Designing a minibinder for a hemerythrin-like protein

The starting design is a helical minibinder of 84 residues that rests mainly by its third helix against a hemerythrin-like metal-binding protein from Chromatiaceae. All structures and binding effects here are inferred by computation, not measured.

Target sequence: MTRLLAWHDEWSLNIDVLDAEHRGLIEHLADICHRFGPEASPRRSGDAYALIDALSDLGEAVREHFKREEELMQTVGYEDIAEHRTEHALLMAEYTDQLRRWRAEGIDVFDEEAQDNARDWILDHILGADRDFAKAFHEIEDHLPAPDHPHDVEERSRLNAARRYP

Starting design: SDFAREFLEQMSYDELARLAAVLRRRVYERIDDGEDGEEFRRLYRRLLEAALEYLANGMDEESLRELNEARIELAAFAMEFLAR

In silico complex, binder last:
Amino acid sequence: MTRLLAWHDEWSLNIDVLDAEHRGLIEHLADICHRFGPEASPRRSGDAYALIDALSDLGEAVREHFKREEELMQTVGYEDIAEHRTEHALLMAEYTDQLRRWRAEGIDVFDEEAQDNARDWILDHILGADRDFAKAFHEIEDHLPAPDHPHDVEERSRLNAARRYP
Amino acid sequence: SDFAREFLEQMSYDELARLAAVLRRRVYERIDDGEDGEEFRRLYRRLLEAALEYLANGMDEESLRELNEARIELAAFAMEFLAR
Repeated sequence: MTRLLAWHDEWSLNIDVLDAEHRGLIEHLADICHRFGPEASPRRSGDAYALIDALSDLGEAVREHFKREEELMQTVGYEDIAEHRTEHALLMAEYTDQLRRWRAEGIDVFDEEAQDNARDWILDHILGADRDFAKAFHEIEDHLPAPDHPHDVEERSRLNAARRYP
Repeated sequence: SDFAREFLEQMSYDELARLAAVLRRRVYERIDDGEDGEEFRRLYRRLLEAALEYLANGMDEESLRELNEARIELAAFAMEFLAR
């Protein structure tokens, strides 16, 4: 069943900084779908450059997000970080190859098949490997004492507030 | 400052992160619920909060300094614990 391209609360890892980044990636893809989809307004000559540039920007946003995930994983000592880094590398190689094909084809419409593929590419990672990390992260966190310093608690509260984005 | 801390303060960010991870794993394998275990878990919580703050602040220089300080504290504890 095809899901609407919008954030769903069931995708939450209950790690506020990562949820905010995942939401941002979904919104980034949704913007590209809106601007370049089959239902978008008529476009001028050269729209293929604009679409490919937008898809390239999304790829870079995902690459930077993967770097931030890996920083957190390394800091908390996630045992499967090597496997997770490998998955990130394979996902980026797949996207880079798809960008090459899109550029060679000169696409100027981000059609429904391309949109579905991009959505599945993002979600398969979130709903798979990232959930495995989230489970390990919460296992660690649940066995630690509460933060000693009020500043640390206040920072957690600000991060949790970001989850209220409609 | 003690010798372990002085040594750790001279390491590059990448070297410190990798060493701290190895030392933390070794302590985890041996730690119990006594006073050492309580201190280890306190330092681990501090490290976790520093890492989350670092990401939330866009990986800025001030948050990185706090994260590295938390790494040094945990690594120094680990070096002393494991030397016993």

Along binder helix 3, L47, L48, A51, L52 and L55 cover a surface formed by target V17, R68, L72, T75 and F137. Binder R41, Y44, R45 and E49 meet the target stretch from I140 to P147, where a helix runs into a loop. Binder R24, M59 and R71 add contacts from outside helix 3. Each round edits the best design so far.

Q: In round 1, what does R24K do in binder helix 2?

A: It is predicted to be tolerated, and the starting design stays. Arginine hydrogen-bonds to the backbone of target T75. Lysine keeps the charge and bonds to the backbones of target T75 and V76, apparently doing much the same job.

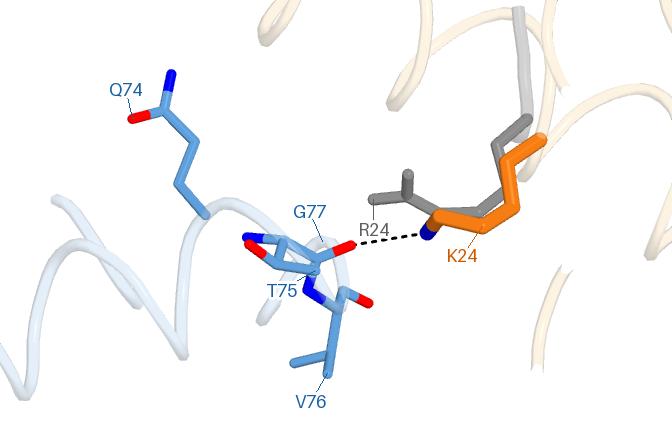
R24K near target Q74, T75, V76 and G77, with the old side chain gray, the new one orange and target residues blue. Dashes in these pictures mark polar contacts in a single prediction; the text follows the consensus of the predictions, so the two can differ.

Q: What about R24M at the same position?

A: The predicted effect is positive, and R24M is kept. Methionine trades the backbone hydrogen bond for nonpolar contact with target V76, while binder Y13 and L55 settle against target E71. A hydrophobic side chain may suit this spot better than either positive one.

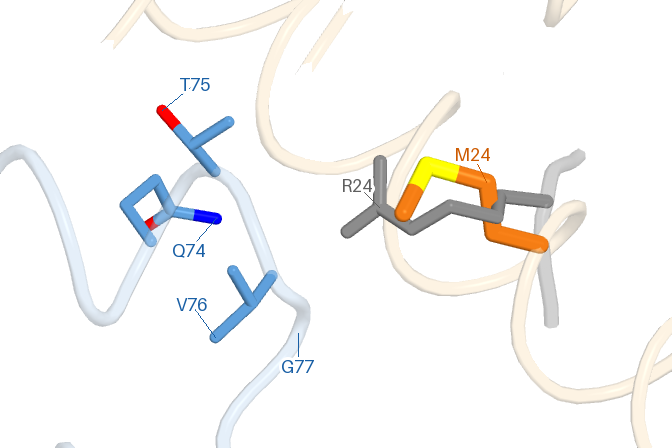
R24M beside target Q74, T75, V76 and G77.

Q: Round 3 tries L47N in helix 3. How does it fare?

A: Predicted binding is about the same, so leucine stays. Leucine rests against target T75, whereas asparagine hydrogen-bonds to its backbone. The polar contact may roughly repay the lost packing.

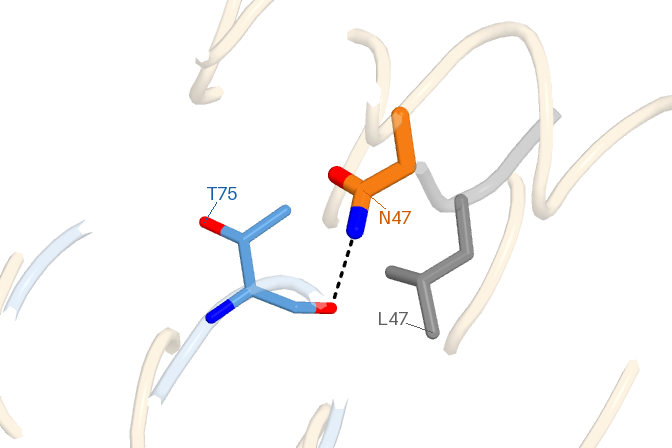
L47N next to target T75.

Q: What follows from L48I, one position along?

A: This edit is predicted to improve binding and is carried forward. Isoleucine keeps leucine's contact with target F137 and also reaches target V76, while binder R45 gains packing against target E141. Branching closer to the backbone may fit this hydrophobic patch better.

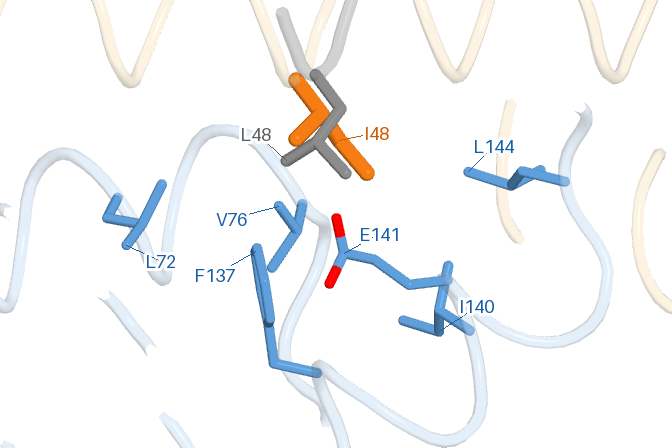
L48I among target L72, V76, F137 and I140.

Q: How does the design respond to R25E/Y28V in helix 2?

A: The pair is predicted to be damaging and is dropped. Binder R25 hydrogen-bonds to the backbone of target G77, and binder Y28 grazes target H143. Neither replacement holds a lasting contact. These losses may explain the result, but the charge reversal and the removal of the ring cannot be judged separately.

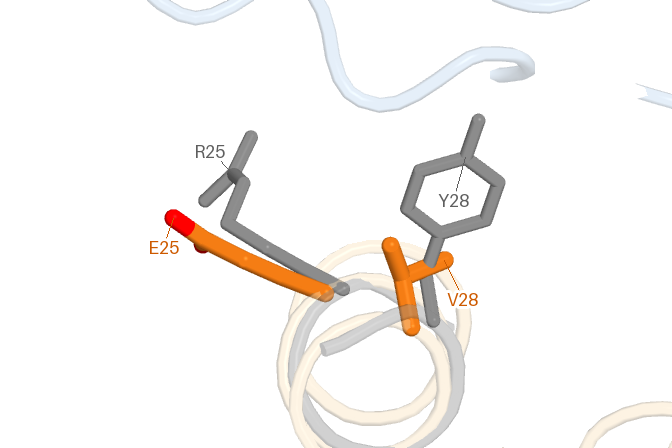
R25E/Y28V, with the old binder laid onto the new pose and no target residue near enough to draw.

Q: Round 6 makes R45F/L55A in helix 3. What happens?

A: The predicted effect is strongly negative, and neither edit is kept. Phenylalanine still lies against target E141 and L144 and reaches target L159, but it cannot form arginine's salt bridge to E141 or its hydrogen bond to the target P145 backbone. Alanine retains target R68 but gives up leucine's contacts with target V17 and E71. The binder shifts, and its Y44 loses a hydrogen bond to the target V76 backbone. Either edit, or both, could be responsible.

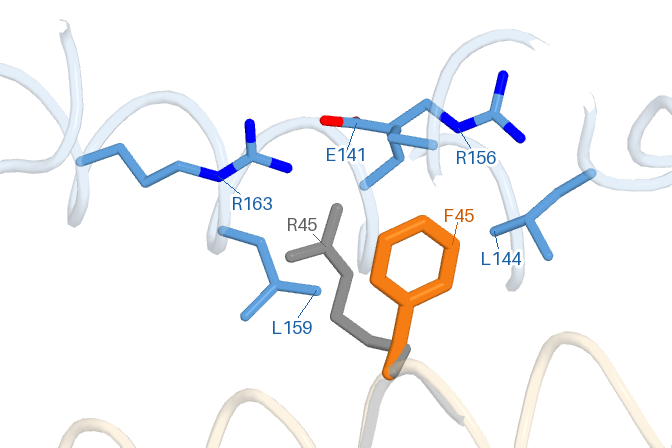
R45F near target E141, L144 and L159, with the old binder laid onto the new pose.

Q: What is the effect of M59T, in the loop after helix 3?

A: It is predicted to be neutral and is not adopted. Methionine leans on target R68, while the shorter threonine makes no persistent contact, suggesting that this packing contributes little.

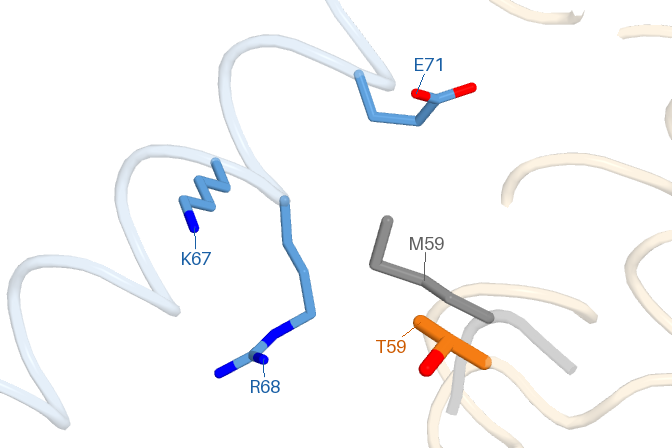
M59T near target K67, R68 and E71.

Q: In round 8, what comes of Y44R in helix 3?

A: It is predicted to impair binding severely, so tyrosine stays. Tyrosine lies against target I140 and L144 and hydrogen-bonds to the target V76 backbone. Arginine keeps only the I140 contact, and the neighbouring binder R45 loses its salt bridge to target E141. The site seems to suit a rigid ring with a polar tip, which a flexible, charged chain imitates poorly.

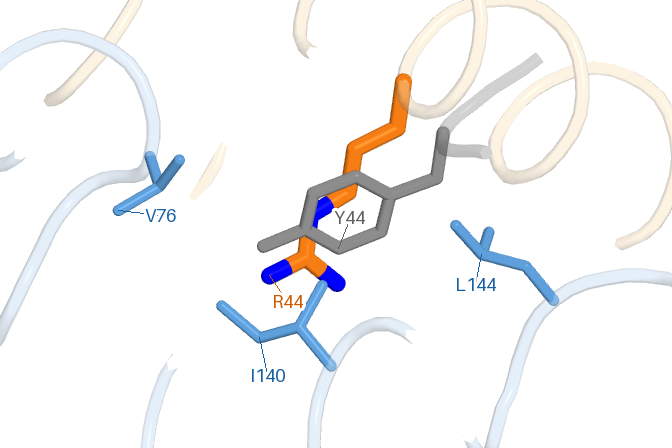
Y44R among target V76, I140 and L144.

Q: How does E49D/M59E fare, in helix 3 and the following loop?

A: The combination is predicted to be advantageous, and both edits join the best design so far. The shorter aspartate keeps contact with target P147, avoids glutamate's close approach to the negative target E141, and hydrogen-bonds to the target D148 backbone. Binder E59 still rests on target R68 and adds salt bridges to it and to target R164. Binder E53 and N57 also engage target R156, and the backbone of binder A56 bonds to target N160. Better charge matching is a plausible reason, though neither edit is tested alone.

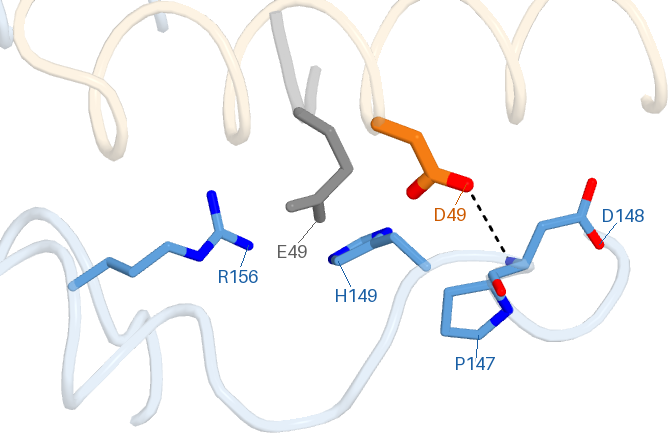
E49D beside target P147, D148, H149 and R156.

Q: Round 10 returns to position 47 with L47Q. What results?

A: The predicted effect is negative, and leucine is retained. Glutamine keeps the contact with target T75 and adds a hydrogen bond to its backbone, so the local contacts do not explain the decline. Distant losses may matter: binder A56 no longer bonds to target N160, and binder E59 loses its salt bridge to target R68.

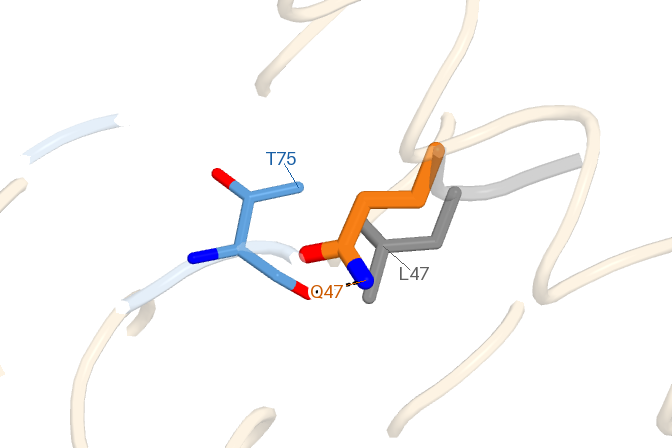
L47Q next to target T75.

Q: What does A51H do in helix 3?

A: It is predicted to improve binding, and it is kept. Alanine touches only target T75, whereas histidine spans target E71, L72 and T75 and hydrogen-bonds to T75. Filling this space with a polar ring seems to outweigh the costs: binder Y13 loses its hold on target E71, binder I48 parts from target V76, and binder E59 now sits near the like charge of target E71.

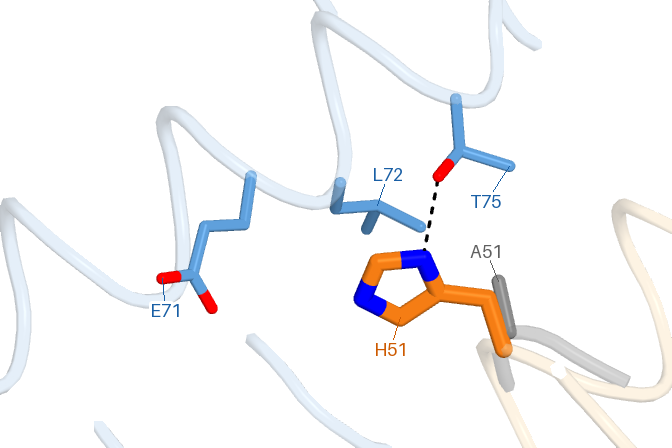
A51H with target E71, L72 and T75.

Q: In round 12, how does R42S in helix 3 affect the design?

A: The edit is predicted to be tolerated but is not carried forward. Arginine and serine both merely brush target P145, so this position probably has little to lose.

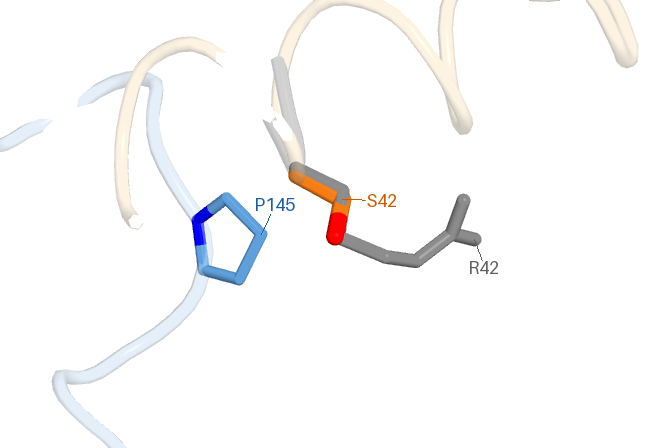
R42S near target P145.

Q: What happens with L55I?

A: The predicted effect is negligible, and L55 remains. Leucine contacts target V17 and R68, while isoleucine contacts target V17 and L72. This looks like an even exchange of packing partners.

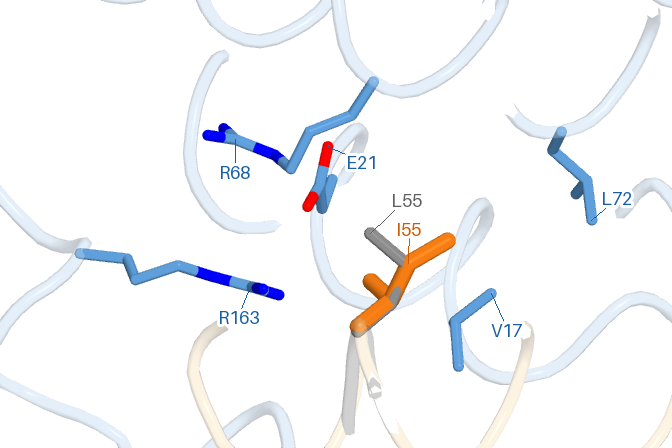
L55I among target V17, R68 and L72.

Q: Round 14 combines D49E/H51W. What is the result?

A: Together they are predicted to be highly damaging, and both are discarded. Aspartate by now only skims target P147 and D148, and glutamate finds no stable partner. Tryptophan lies against target V17, E71 and L72 and hydrogen-bonds to E71, but loses histidine's grip on target T75. The binder moves, breaking the bond from its Y44 to target V76 and the salt bridge from its R45 to target E141. The larger ring may push helix 3 out of place, although its effect cannot be separated from that of D49E.

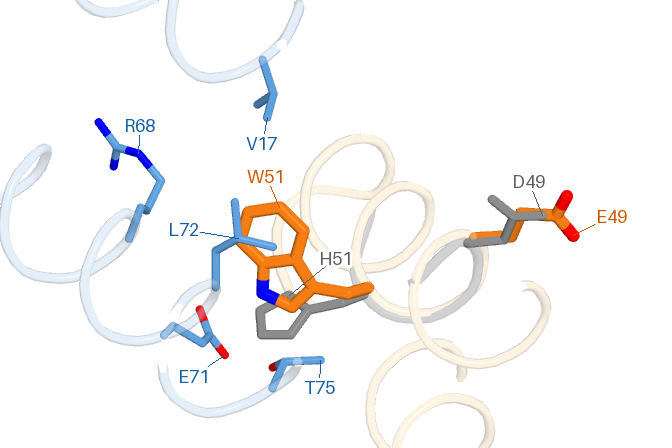
D49E/H51W with target V17, R68, E71, L72 and T75, the old binder laid onto the new pose.

Q: What does R45S do on its own?

A: It is predicted to impair binding, so arginine stays. Serine only just reaches target E141, giving up the salt bridge, the packing against target L144 and P147, and the bond to the target P145 backbone. As the pose changes, links to target R156 and R164 also disappear. Like round 6, this suggests that R45 helps position the whole helix.

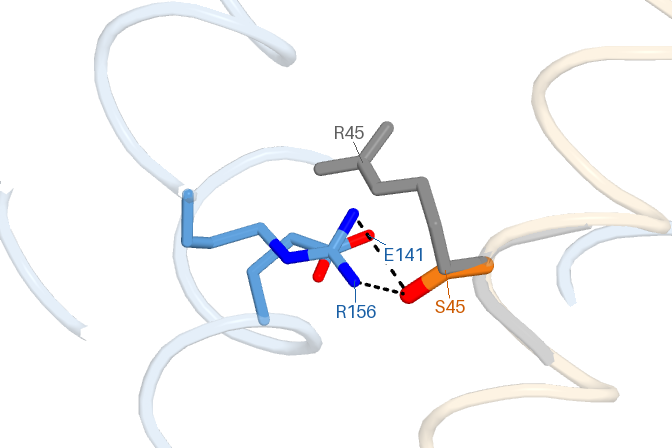
R45S near target E141 and R156, with the old binder laid onto the new pose.

Q: How does L55M fare in round 16?

A: Predicted binding is essentially unchanged, and the edit is not kept. Like isoleucine, methionine retains target V17 and exchanges target R68 for L72. Binder E59 also loses its salt bridge to target R68, so that loss alone is unlikely to explain round 10.

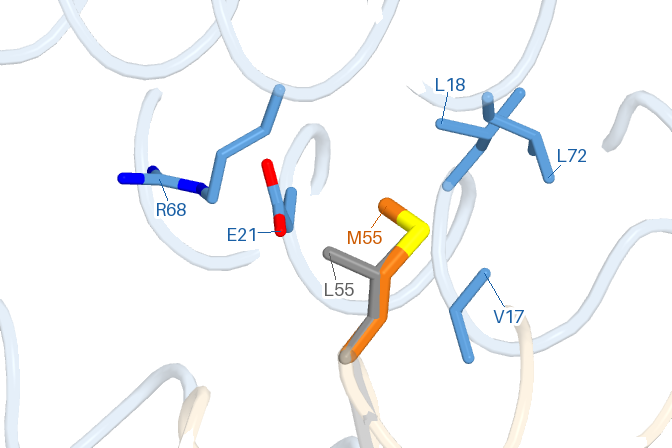
L55M among target V17, R68 and L72.

The best design overall carries R24M/L48I/E49D/A51H/M59E. It is predicted to bind far better than the start, and its interface is modelled with confidence.

Final design: SDFAREFLEQMSYDELARLAAVLMRRVYERIDDGEDGEEFRRLYRRLIDAHLEYLANGEDEESLRELNEARIELAAFAMEFLAR

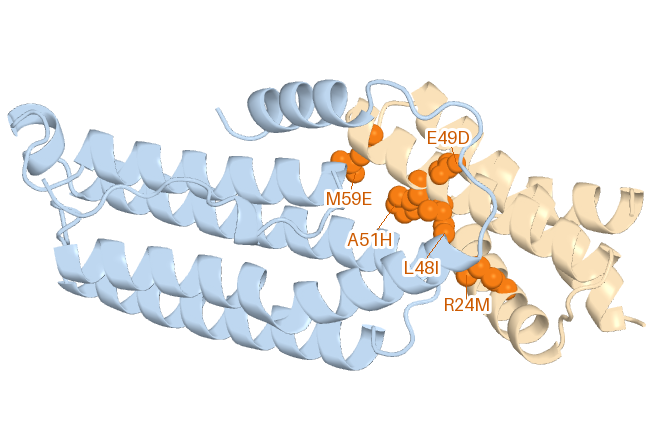
The final complex, with the target pale blue, the binder pale orange and side chains that differ from the start as orange spheres.

Against this target, the predictions favor an interface carried by binder helix 3. Position 44 suits tyrosine, which covers target I140 and L144 while bonding to the target V76 backbone. Position 45 suits arginine, which pairs with target E141 and holds the adjoining loop. The predictions also prefer isoleucine at 48 against target F137, histidine at 51 against target E71, L72 and T75, and methionine over a positive residue at 24. Position 55 accepts leucine, isoleucine or methionine. Binder D49 and E59 are favored as a pair, in a design where acidic E53 and E59 face target R156, R68 and R164.

The predictions argue against arginine at 44, serine at 45 and glutamine at 47, and against the pairs R25E/Y28V, R45F/L55A and D49E/H51W. Each of the largest predicted losses disturbs both Y44 and R45 of the binder, so new contacts appear most useful when they leave these anchors in place.